Student: The target here is the DUF4160 domain-containing protein from Bacteroidota, and the binder is a nanobody. The surface it covers is a helical face and the loops beside it.
Target: MPKLAIYKTLVFFLYAYDLSERMHVHVSNTKSRKGKSAKIWLDTLEVFEQGSLTSKEINTEVKLLEKYGPQIAKRITEFATEGKINVLHLS
Starting nanobody: QVQLQESGGGLVQAGDSLRLSCTTSGSISSFVSMGWFRQAPGEEREFGASIDDDGETRYADSVKGRFTISRDNAKNTVYLQMNSLKAEDTAVYYCAALELIRRLGLYLKEYWGQGTQVTVSS

Modelled complex:
């Protein structure tokens, strides 16, 4: 399960089988290890699964994707091309 | 439909150089990435080199310093310059491309060539 980006305890990631689907990212919080990830479409930034993340975490994730979405999408193409990712550390 | 056509493979001696070409029927600028993979007999296909739409290149450790990927947008062609060839470089070399498609959402589409044989004799 390759990581795309990290912001504090929030981890943006994908599964390899996601590459045939409409582009989206999973987001989880490392402080809630058994929680379900959120899922967000990269083209519209629509949250289509909130998982166990709070509304505040979701708002933070969407704002980060508004700013860093293109860089995260580039990490997806790197993974699709070479099977490895240089994780993006967000600030 | 987009087609990728490899050329330039063949039989060479260890230490020789060889240049592979991959020409696309579509505009090369529509791809977010193009690259070369290789597959030796009985092995899985492995990444060799890639070049993205910003011109950033990436290489597998096994070819770094010996292989150079480049592209010519006007000719819709990507090249793989292979120097200091070794017997271990013997494989079928596949050109591959990735396109971002915006149809009812955003998707990646992969394209593959048929492959070209490179054989390096000692």
């Amino acid at each position: 399960m390759p990581k795309l980006a990290i912001y504090k305890t929030l981890v943006f990631f994908l599964y390899a089988y996601d590459l045939s689907e409409r582009m989206h990212v999973h987001v989880s919080n490392t402080k809630s290890r058994k929680g379900k990830s959120a899922k967000i479409w990269l083209d519209t930034l629509e949250v289509f699964e909130q998982g166990s993340l709070t509304s505040k975490e979701i708002n933070t994730e969407v704002k980060l994707l508004e700013k860093y979405g293109p860089q995260i999408a580039k990490r997806i193409t790197e993974f699709a091309t070479e099977g490895k990712i240089n994780v993006l550390h967000l600030s | 439909q987009v087609q990728l056509q490899e050329s330039g493979g063949g039989l060479v001696q260890a230490g020789d150089s060889l240049r592979l070409s991959c020409t696309t029927s579509g505009s090369i600028s529509s791809f977010v990435s193009m690259g070369w993979f290789r597959q030796a007999p009985g092995e899985e296909r492995e990444f060799g080199a890639s070049i993205d739409d910003d011109g950033e290149t990436r290489y597998a450790d096994s070819v770094k310093g010996r292989f150079t990927i480049s592209r010519d947008n006007a000719k819709n062609t990507v090249y793989l310059q292979m120097n200091s060839l070794k017997a271990e470089d013997t494989a079928v070399y596949y050109c591959a491309a990735l396109e971002l498609i915006r149809r009812l959402g955003l998707y990646l589409k992969e394209y593959w060539g048929q492959g070209t044989q490179v054989t390096v004799s000692s």
What does that surface offer?

Tutor: Numbering runs straight along each chain as shown. The helices offer target residues Leu19, Ser20, Lys74, Ile76, Thr77, Glu78, Ala80, Thr81 and Glu82; the loops add Glu21, Arg22, Met23, Asp43 and Lys84. So it is a mix of greasy patches and charges of both signs. Nothing here has been tested at the bench: structures and outcomes alike are computed predictions. The starting design also has no pose the model trusts, so its contacts are unknown.

Student: First, D52E, in CDR2. I can't say what Asp52 touches, since the pose is unreliable. Verdict on D52E?

Tutor: Detrimental, by prediction, so the starting sequence remains the working design. Glu52 keeps the negative charge on a longer side chain, but the variant has no reliable pose either, so the contacts don't explain the drop.

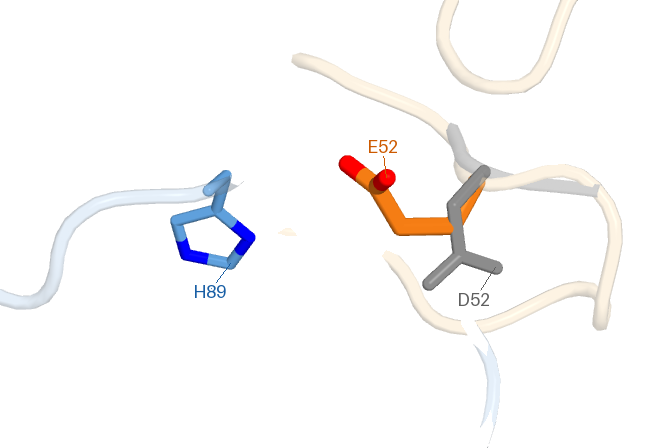
D52E, with the old binder laid onto the new pose: old side chain gray, new one orange, target His89 blue. Only one of the repeated predictions is pictured each time, with dashes for its possible hydrogen bonds; the text counts only contacts that most of the models share.

Student: Next, R58K in CDR2 with L98G, G105S and L106A in CDR3. The old contacts are again unknown. Would ordering this design give me a better binder than I have now?

Tutor: No, a worse binder is predicted, and the working design stays put. There is still no dependable pose. Two leucines shrink to Gly98 and Ala106, so lost greasy surface is a plausible reason, but the four substitutions can't be separated.

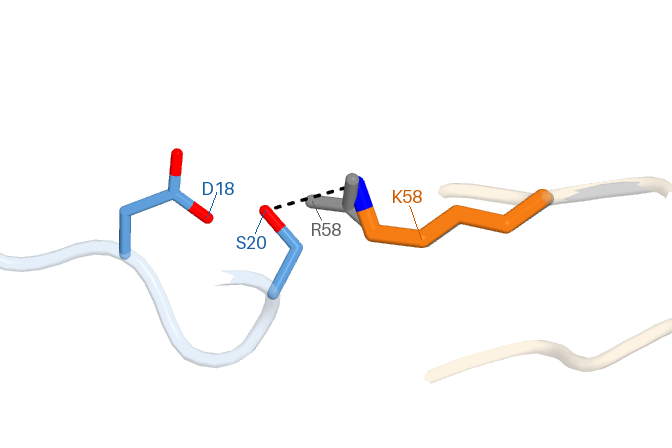
R58K, with the old binder laid onto the new pose, near target Asp18 and Ser20.

Student: Now three CDR3 leucines, their partners still unknown: L98I, L100Y and L108Y. Which direction does binding move?

Tutor: Downward, according to the prediction, so these aren't kept. With no trusted pose, I can't assign a cause. Two of the changes do add bulk and a polar hydroxyl where leucine was purely greasy.

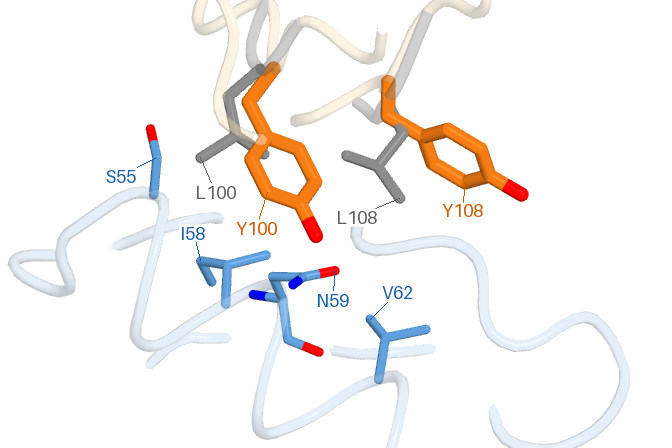
L108Y and L100Y, with the old binder laid onto the new pose, near target Ser55, Ile58, Asn59 and Val62.

Student: Then S33T and M34V in CDR1, with R58K again in CDR2. The old contacts are still undefined. Is this design expected to increase affinity for the target?

Tutor: Yes, an increase is expected, and this becomes the working design. A confident pose appears. Lys58 forms salt bridges with target Glu78 and Glu82, and Thr33 rests against Thr81, while Val34 has no lasting contact. Opposite charges probably help at position 58, but the three substitutions came together, so none earns sole credit.

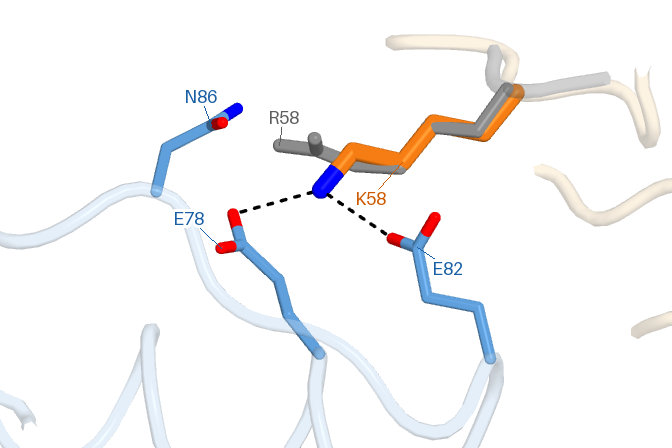
R58K, near target Glu78, Glu82 and Asn86.

Student: So now I can see contacts. Asp52 is salt-bridged to target Lys74, Leu100 sits against Met23, and Tyr107 lies on Glu21 and Arg22. The substitutions are D52R, L100Y and Y107F. Is binding to the target diminished?

Tutor: Yes, strongly diminished in the prediction, and the confident pose disappears. The working design is unchanged. Arg52 would bring positive charge towards Lys74, so repulsion is a likely contributor, though the other two changes may share the blame.

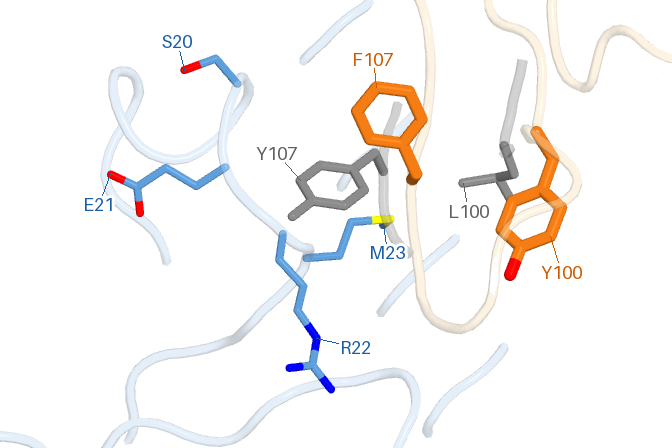
Y107F and L100Y, with the variant laid onto the earlier design's pose, near target Ser20, Glu21, Arg22 and Met23.

Student: What about D53T in CDR2 with L98V and L108I in CDR3? Asp53 has no steady partner. Leu98 lightly touches Thr77, Ala80 and Thr81, and Leu108 brushes Leu19, Met23, Ile76, Thr77 and Ala80. Does this variant retain less affinity than the working design?

Tutor: Yes, it is predicted to retain far less, and we keep what we had. The pose is no longer trustworthy. Both CDR3 changes stay greasy, so perhaps side-chain shape matters here as well as polarity. The contacts can't confirm that.

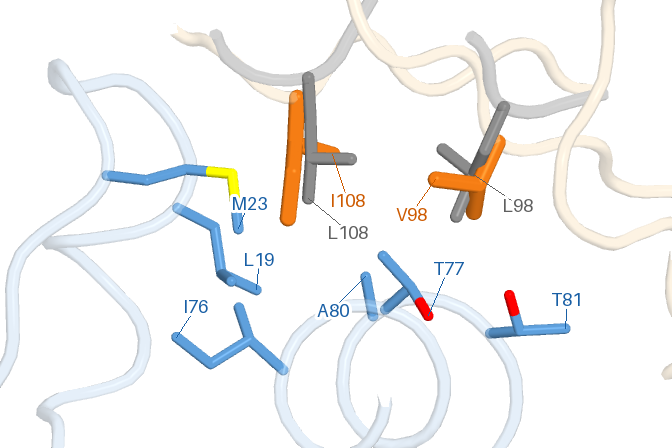
L108I and L98V, near target Leu19, Met23, Ile76, Thr77, Ala80 and Thr81.

Student: Next, K58R, G105E and L106F. Lys58 holds Glu78 and Glu82. Gly105 lightly meets Arg22 and Asp43. Leu106 sits against Met23 and Asp43, and its backbone hydrogen-bonds to the backbone of Met23 and to Asp43. Verdict?

Tutor: Detrimental, and by a wide margin, in the model's estimate. The working design holds, as this variant has no reliable pose. Arg58 keeps the positive charge, so charge alone doesn't explain the fall. Phe106 may be too bulky for leucine's place, but that is only one candidate among three.

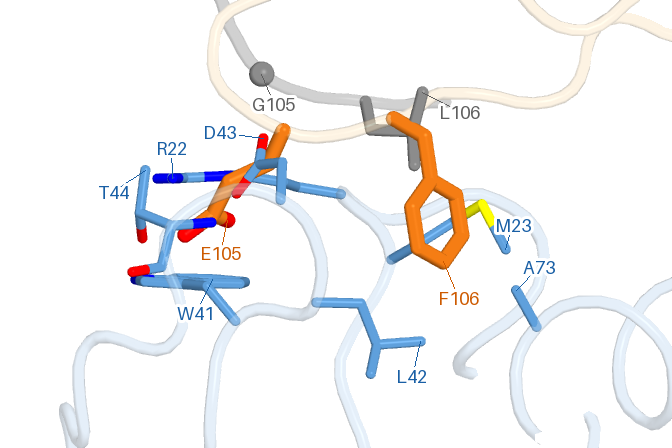
L106F and G105E, with the variant laid onto the earlier design's pose, near target Arg22, Met23, Trp41, Leu42, Asp43, Thr44 and Ala73.

Student: Four together now: T33Y, D53Y, G105E and L106Q. Thr33 rests on Thr81, Asp53 has no steady partner, and Gly105 and Leu106 have the contacts I just gave. Would ordering it give me a better binder?

Tutor: No, a much worse binder is predicted, and it is set aside. Again the pose can't be trusted. Gln106 is polar where leucine offered grease to Met23, which may contribute, but the effects are tangled.

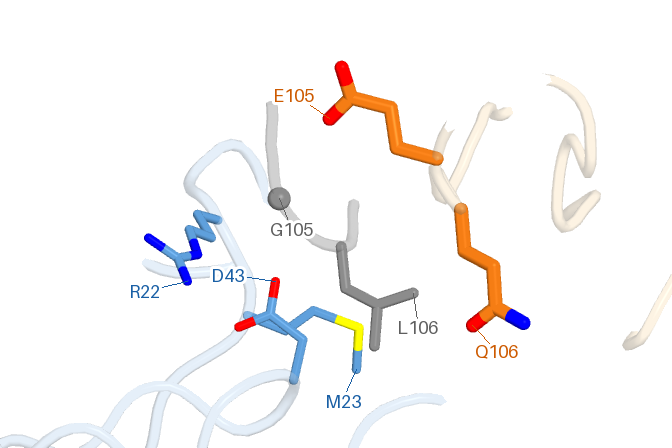
L106Q and G105E, with the variant laid onto the earlier design's pose, near target Arg22, Met23 and Asp43.

Student: The same region again: T33S, K58R, G105Y and L106R. The old residues touch Thr81, the Glu78 and Glu82 pair, Arg22 with Asp43, and Met23 with Asp43, in that order. Which direction does binding move?

Tutor: Steeply downward, the model predicts, with no dependable pose, so the working design survives. Arg106 could in principle attract Asp43, yet the design still falls. Perhaps losing leucine's greasy contact with Met23 costs more, though three other changes came with it.

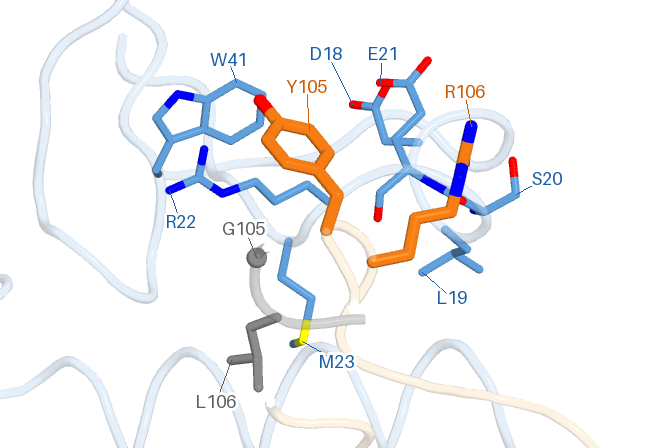
L106R and G105Y, with the variant laid onto the earlier design's pose, near target Asp18, Leu19, Ser20, Glu21, Arg22, Met23 and Trp41.

Student: A single substitution this time: E110F, late in CDR3. Glu110 has no steady contact with the target. Is E110F expected to increase affinity?

Tutor: Yes, an increase is expected, and E110F joins the working design. Phe110 now lies against Ala80, and Leu98 settles more firmly onto Thr77. The likely reason is that a greasy ring suits Ala80 better than a charged side chain. Since nothing else changed, the predicted gain belongs to this substitution.

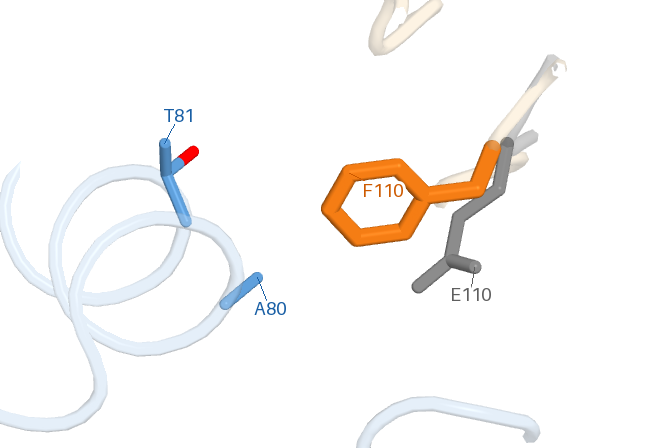
E110F, near target Ala80 and Thr81.

Student: Another single one: L100I. Leu100 sits against Met23. Is binding to the target diminished?

Tutor: No, it is predicted to be undiminished, and no better either, so the working design keeps Leu100. Ile100 makes the same contact with Met23, as you might expect from two greasy side chains of equal size.

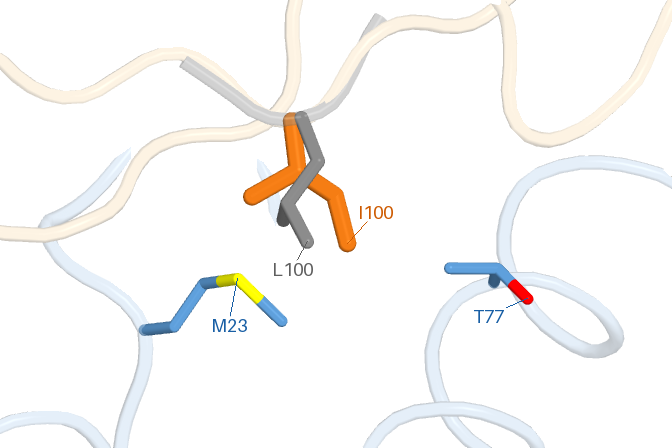
L100I, near target Met23 and Thr77.

Student: Now S50A and D52P in CDR2, with L98Y and L104F in CDR3. Ser50 grazes Thr81, Asp52 is bridged to Lys74, Leu98 rests on Thr77, and Leu104 grazes Arg22. Does this variant retain less affinity?

Tutor: Yes, far less by prediction, and the confident pose goes with it. The working design stands. Pro52 has no charge to offer Lys74, so a lost salt bridge is a reasonable suspect, but not a proven one in a group of four.

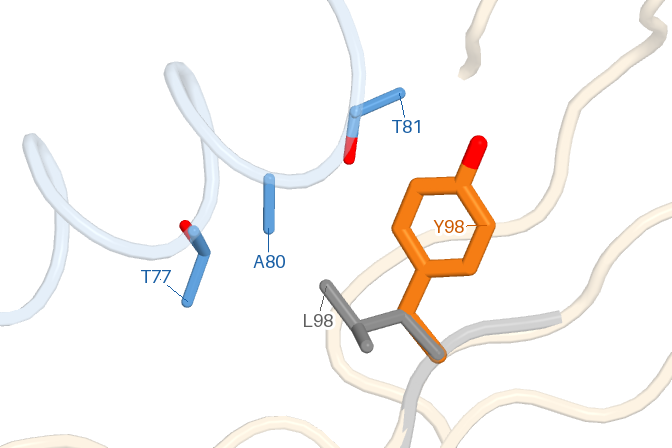
L98Y, with the variant laid onto the earlier design's pose, near target Thr77, Ala80 and Thr81.

Student: T33N, R102Y and G105N come next. All three old residues make only light contacts: Thr33 with Thr81, Arg102 with Asp43, and Gly105 with Arg22 and Asp43. Verdict?

Tutor: Detrimental, with a large predicted loss, so nothing is adopted. The model gives no pose worth reading. Tyr102 lacks the positive charge that Arg102 held near Asp43, which may matter, but the trio can't be untangled.

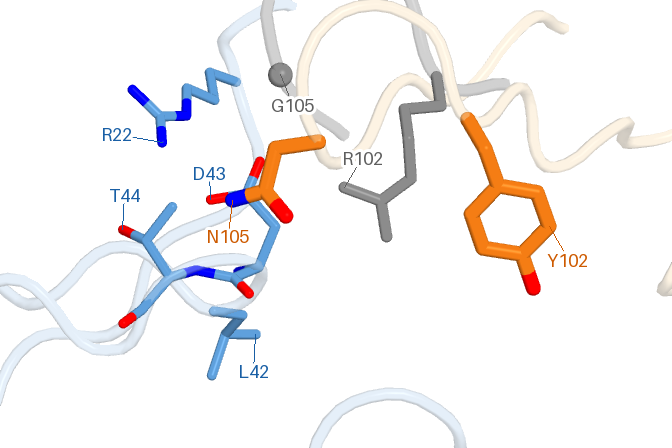
G105N and R102Y, with the variant laid onto the earlier design's pose, near target Arg22, Leu42, Asp43 and Thr44.

Student: T33A, Y107R and F110R. Thr33 grazes Thr81, Tyr107 lies on Glu21 and Arg22, and Phe110 on Ala80. Would ordering this one give me a better binder?

Tutor: No, a much worse binder is predicted, and the working design continues. Here most contacts survive: Ala33 still grazes Thr81, and Arg107 still covers Glu21 and Arg22. The side chain of Arg110 hydrogen-bonds to the backbone of Ala80. That bond may not repay swapping a greasy ring for a charge, but the contacts don't fully explain so large a drop.

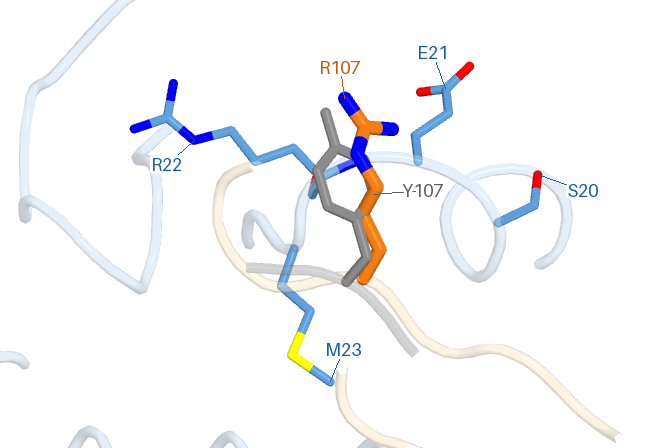
Y107R, near target Ser20, Glu21, Arg22 and Met23.

Student: Position 110 alone, then: F110T. Phe110 lies against Ala80. Which direction does binding move?

Tutor: Downward, in the prediction, so Phe110 stays. Thr110 has no steady contact with the target, and Leu108 shifts from Met23 to Thr77. Threonine is smaller and more polar than phenylalanine, so it probably can't replace the greasy contact with Ala80.

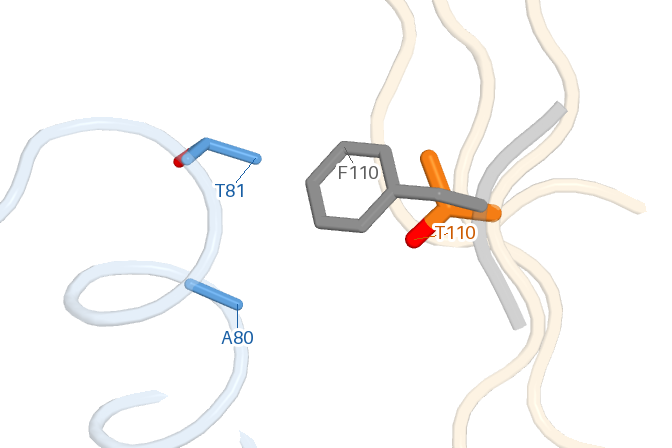
F110T, near target Ala80 and Thr81.

Student: Four more: D52E, L100I, R103S and L104G. Asp52 is bridged to Lys74, Leu100 rests on Met23, Arg103 has no steady partner, and Leu104 grazes Arg22. Is this design expected to increase affinity?

Tutor: Yes, a large increase is expected, and it becomes the working design. Glu52 keeps the Lys74 salt bridge and also lies against Glu78, despite like charges at Glu78 and Glu82. Ile100 reaches Thr77 as well as Met23. Ser103 has no steady contact, and Gly104 still grazes Arg22. Elsewhere, Val32 gains contact with Thr77, and Asp54 gains a salt bridge to Lys74. That extra pairing with Lys74 may help, but the credit belongs to the group: D52E looked worse in the starting design, and L100I alone was neutral.

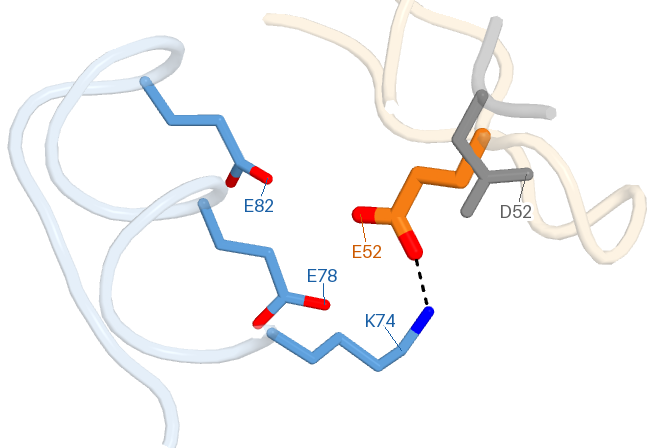
D52E, near target Lys74, Glu78 and Glu82.

Student: So which design is best overall?

Tutor: This one, predicted to be far better than the start, with a confident interface.
Best design: QVQLQESGGGLVQAGDSLRLSCTTSGSISSFVTVGWFRQAPGEEREFGASIEDDGETKYADSVKGRFTISRDNAKNTVYLQMNSLKAEDTAVYYCAALEIIRSGGLYLKFYWGQGTQVTVSS

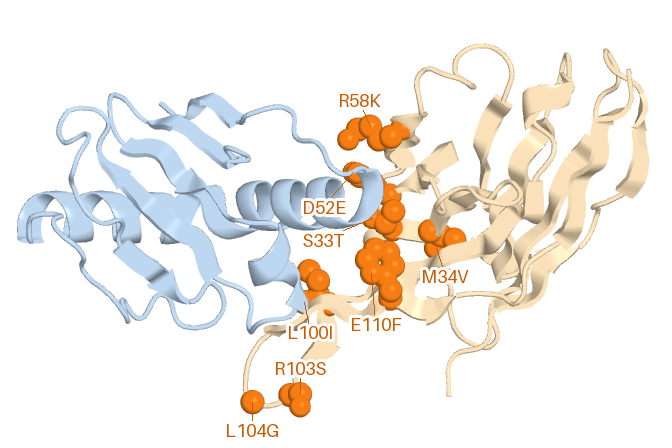
The whole final complex, target pale blue and binder pale orange, with the side chains that differ from the start as orange spheres.

Student: What does this target want from a binder, then?

Tutor: The predictions favor matching its charges and covering its greasy patches. In CDR2, keep acids facing Lys74: Glu52, Asp54 and Glu56. Arginine or proline at 52 appeared only in designs that fell sharply. Keep Lys58 for Glu78 and Glu82; changing it back to arginine featured only in losing groups.

In CDR3, keep greasy side chains: Leu98 on Thr77, Leu or Ile at 100 by Met23, Leu106 by Met23 and Asp43, and Leu108 on Met23. Every replacement tried at 98, 106 or 108 sat in a losing group, so that advice is suggestive, not isolated. The same doubt covers keeping Tyr107 over Glu21 and Arg22, and Gly105 beside it.

Phe110 against Ala80 has the clearest support, because glutamate and threonine were each compared with it alone. Val32 on Thr77, and framework Phe37 and Phe47 around Thr81, complete the modelled surface. Above all, avoid positive charge facing Lys74, and avoid polar or charged side chains where the binder meets Met23 and Ala80.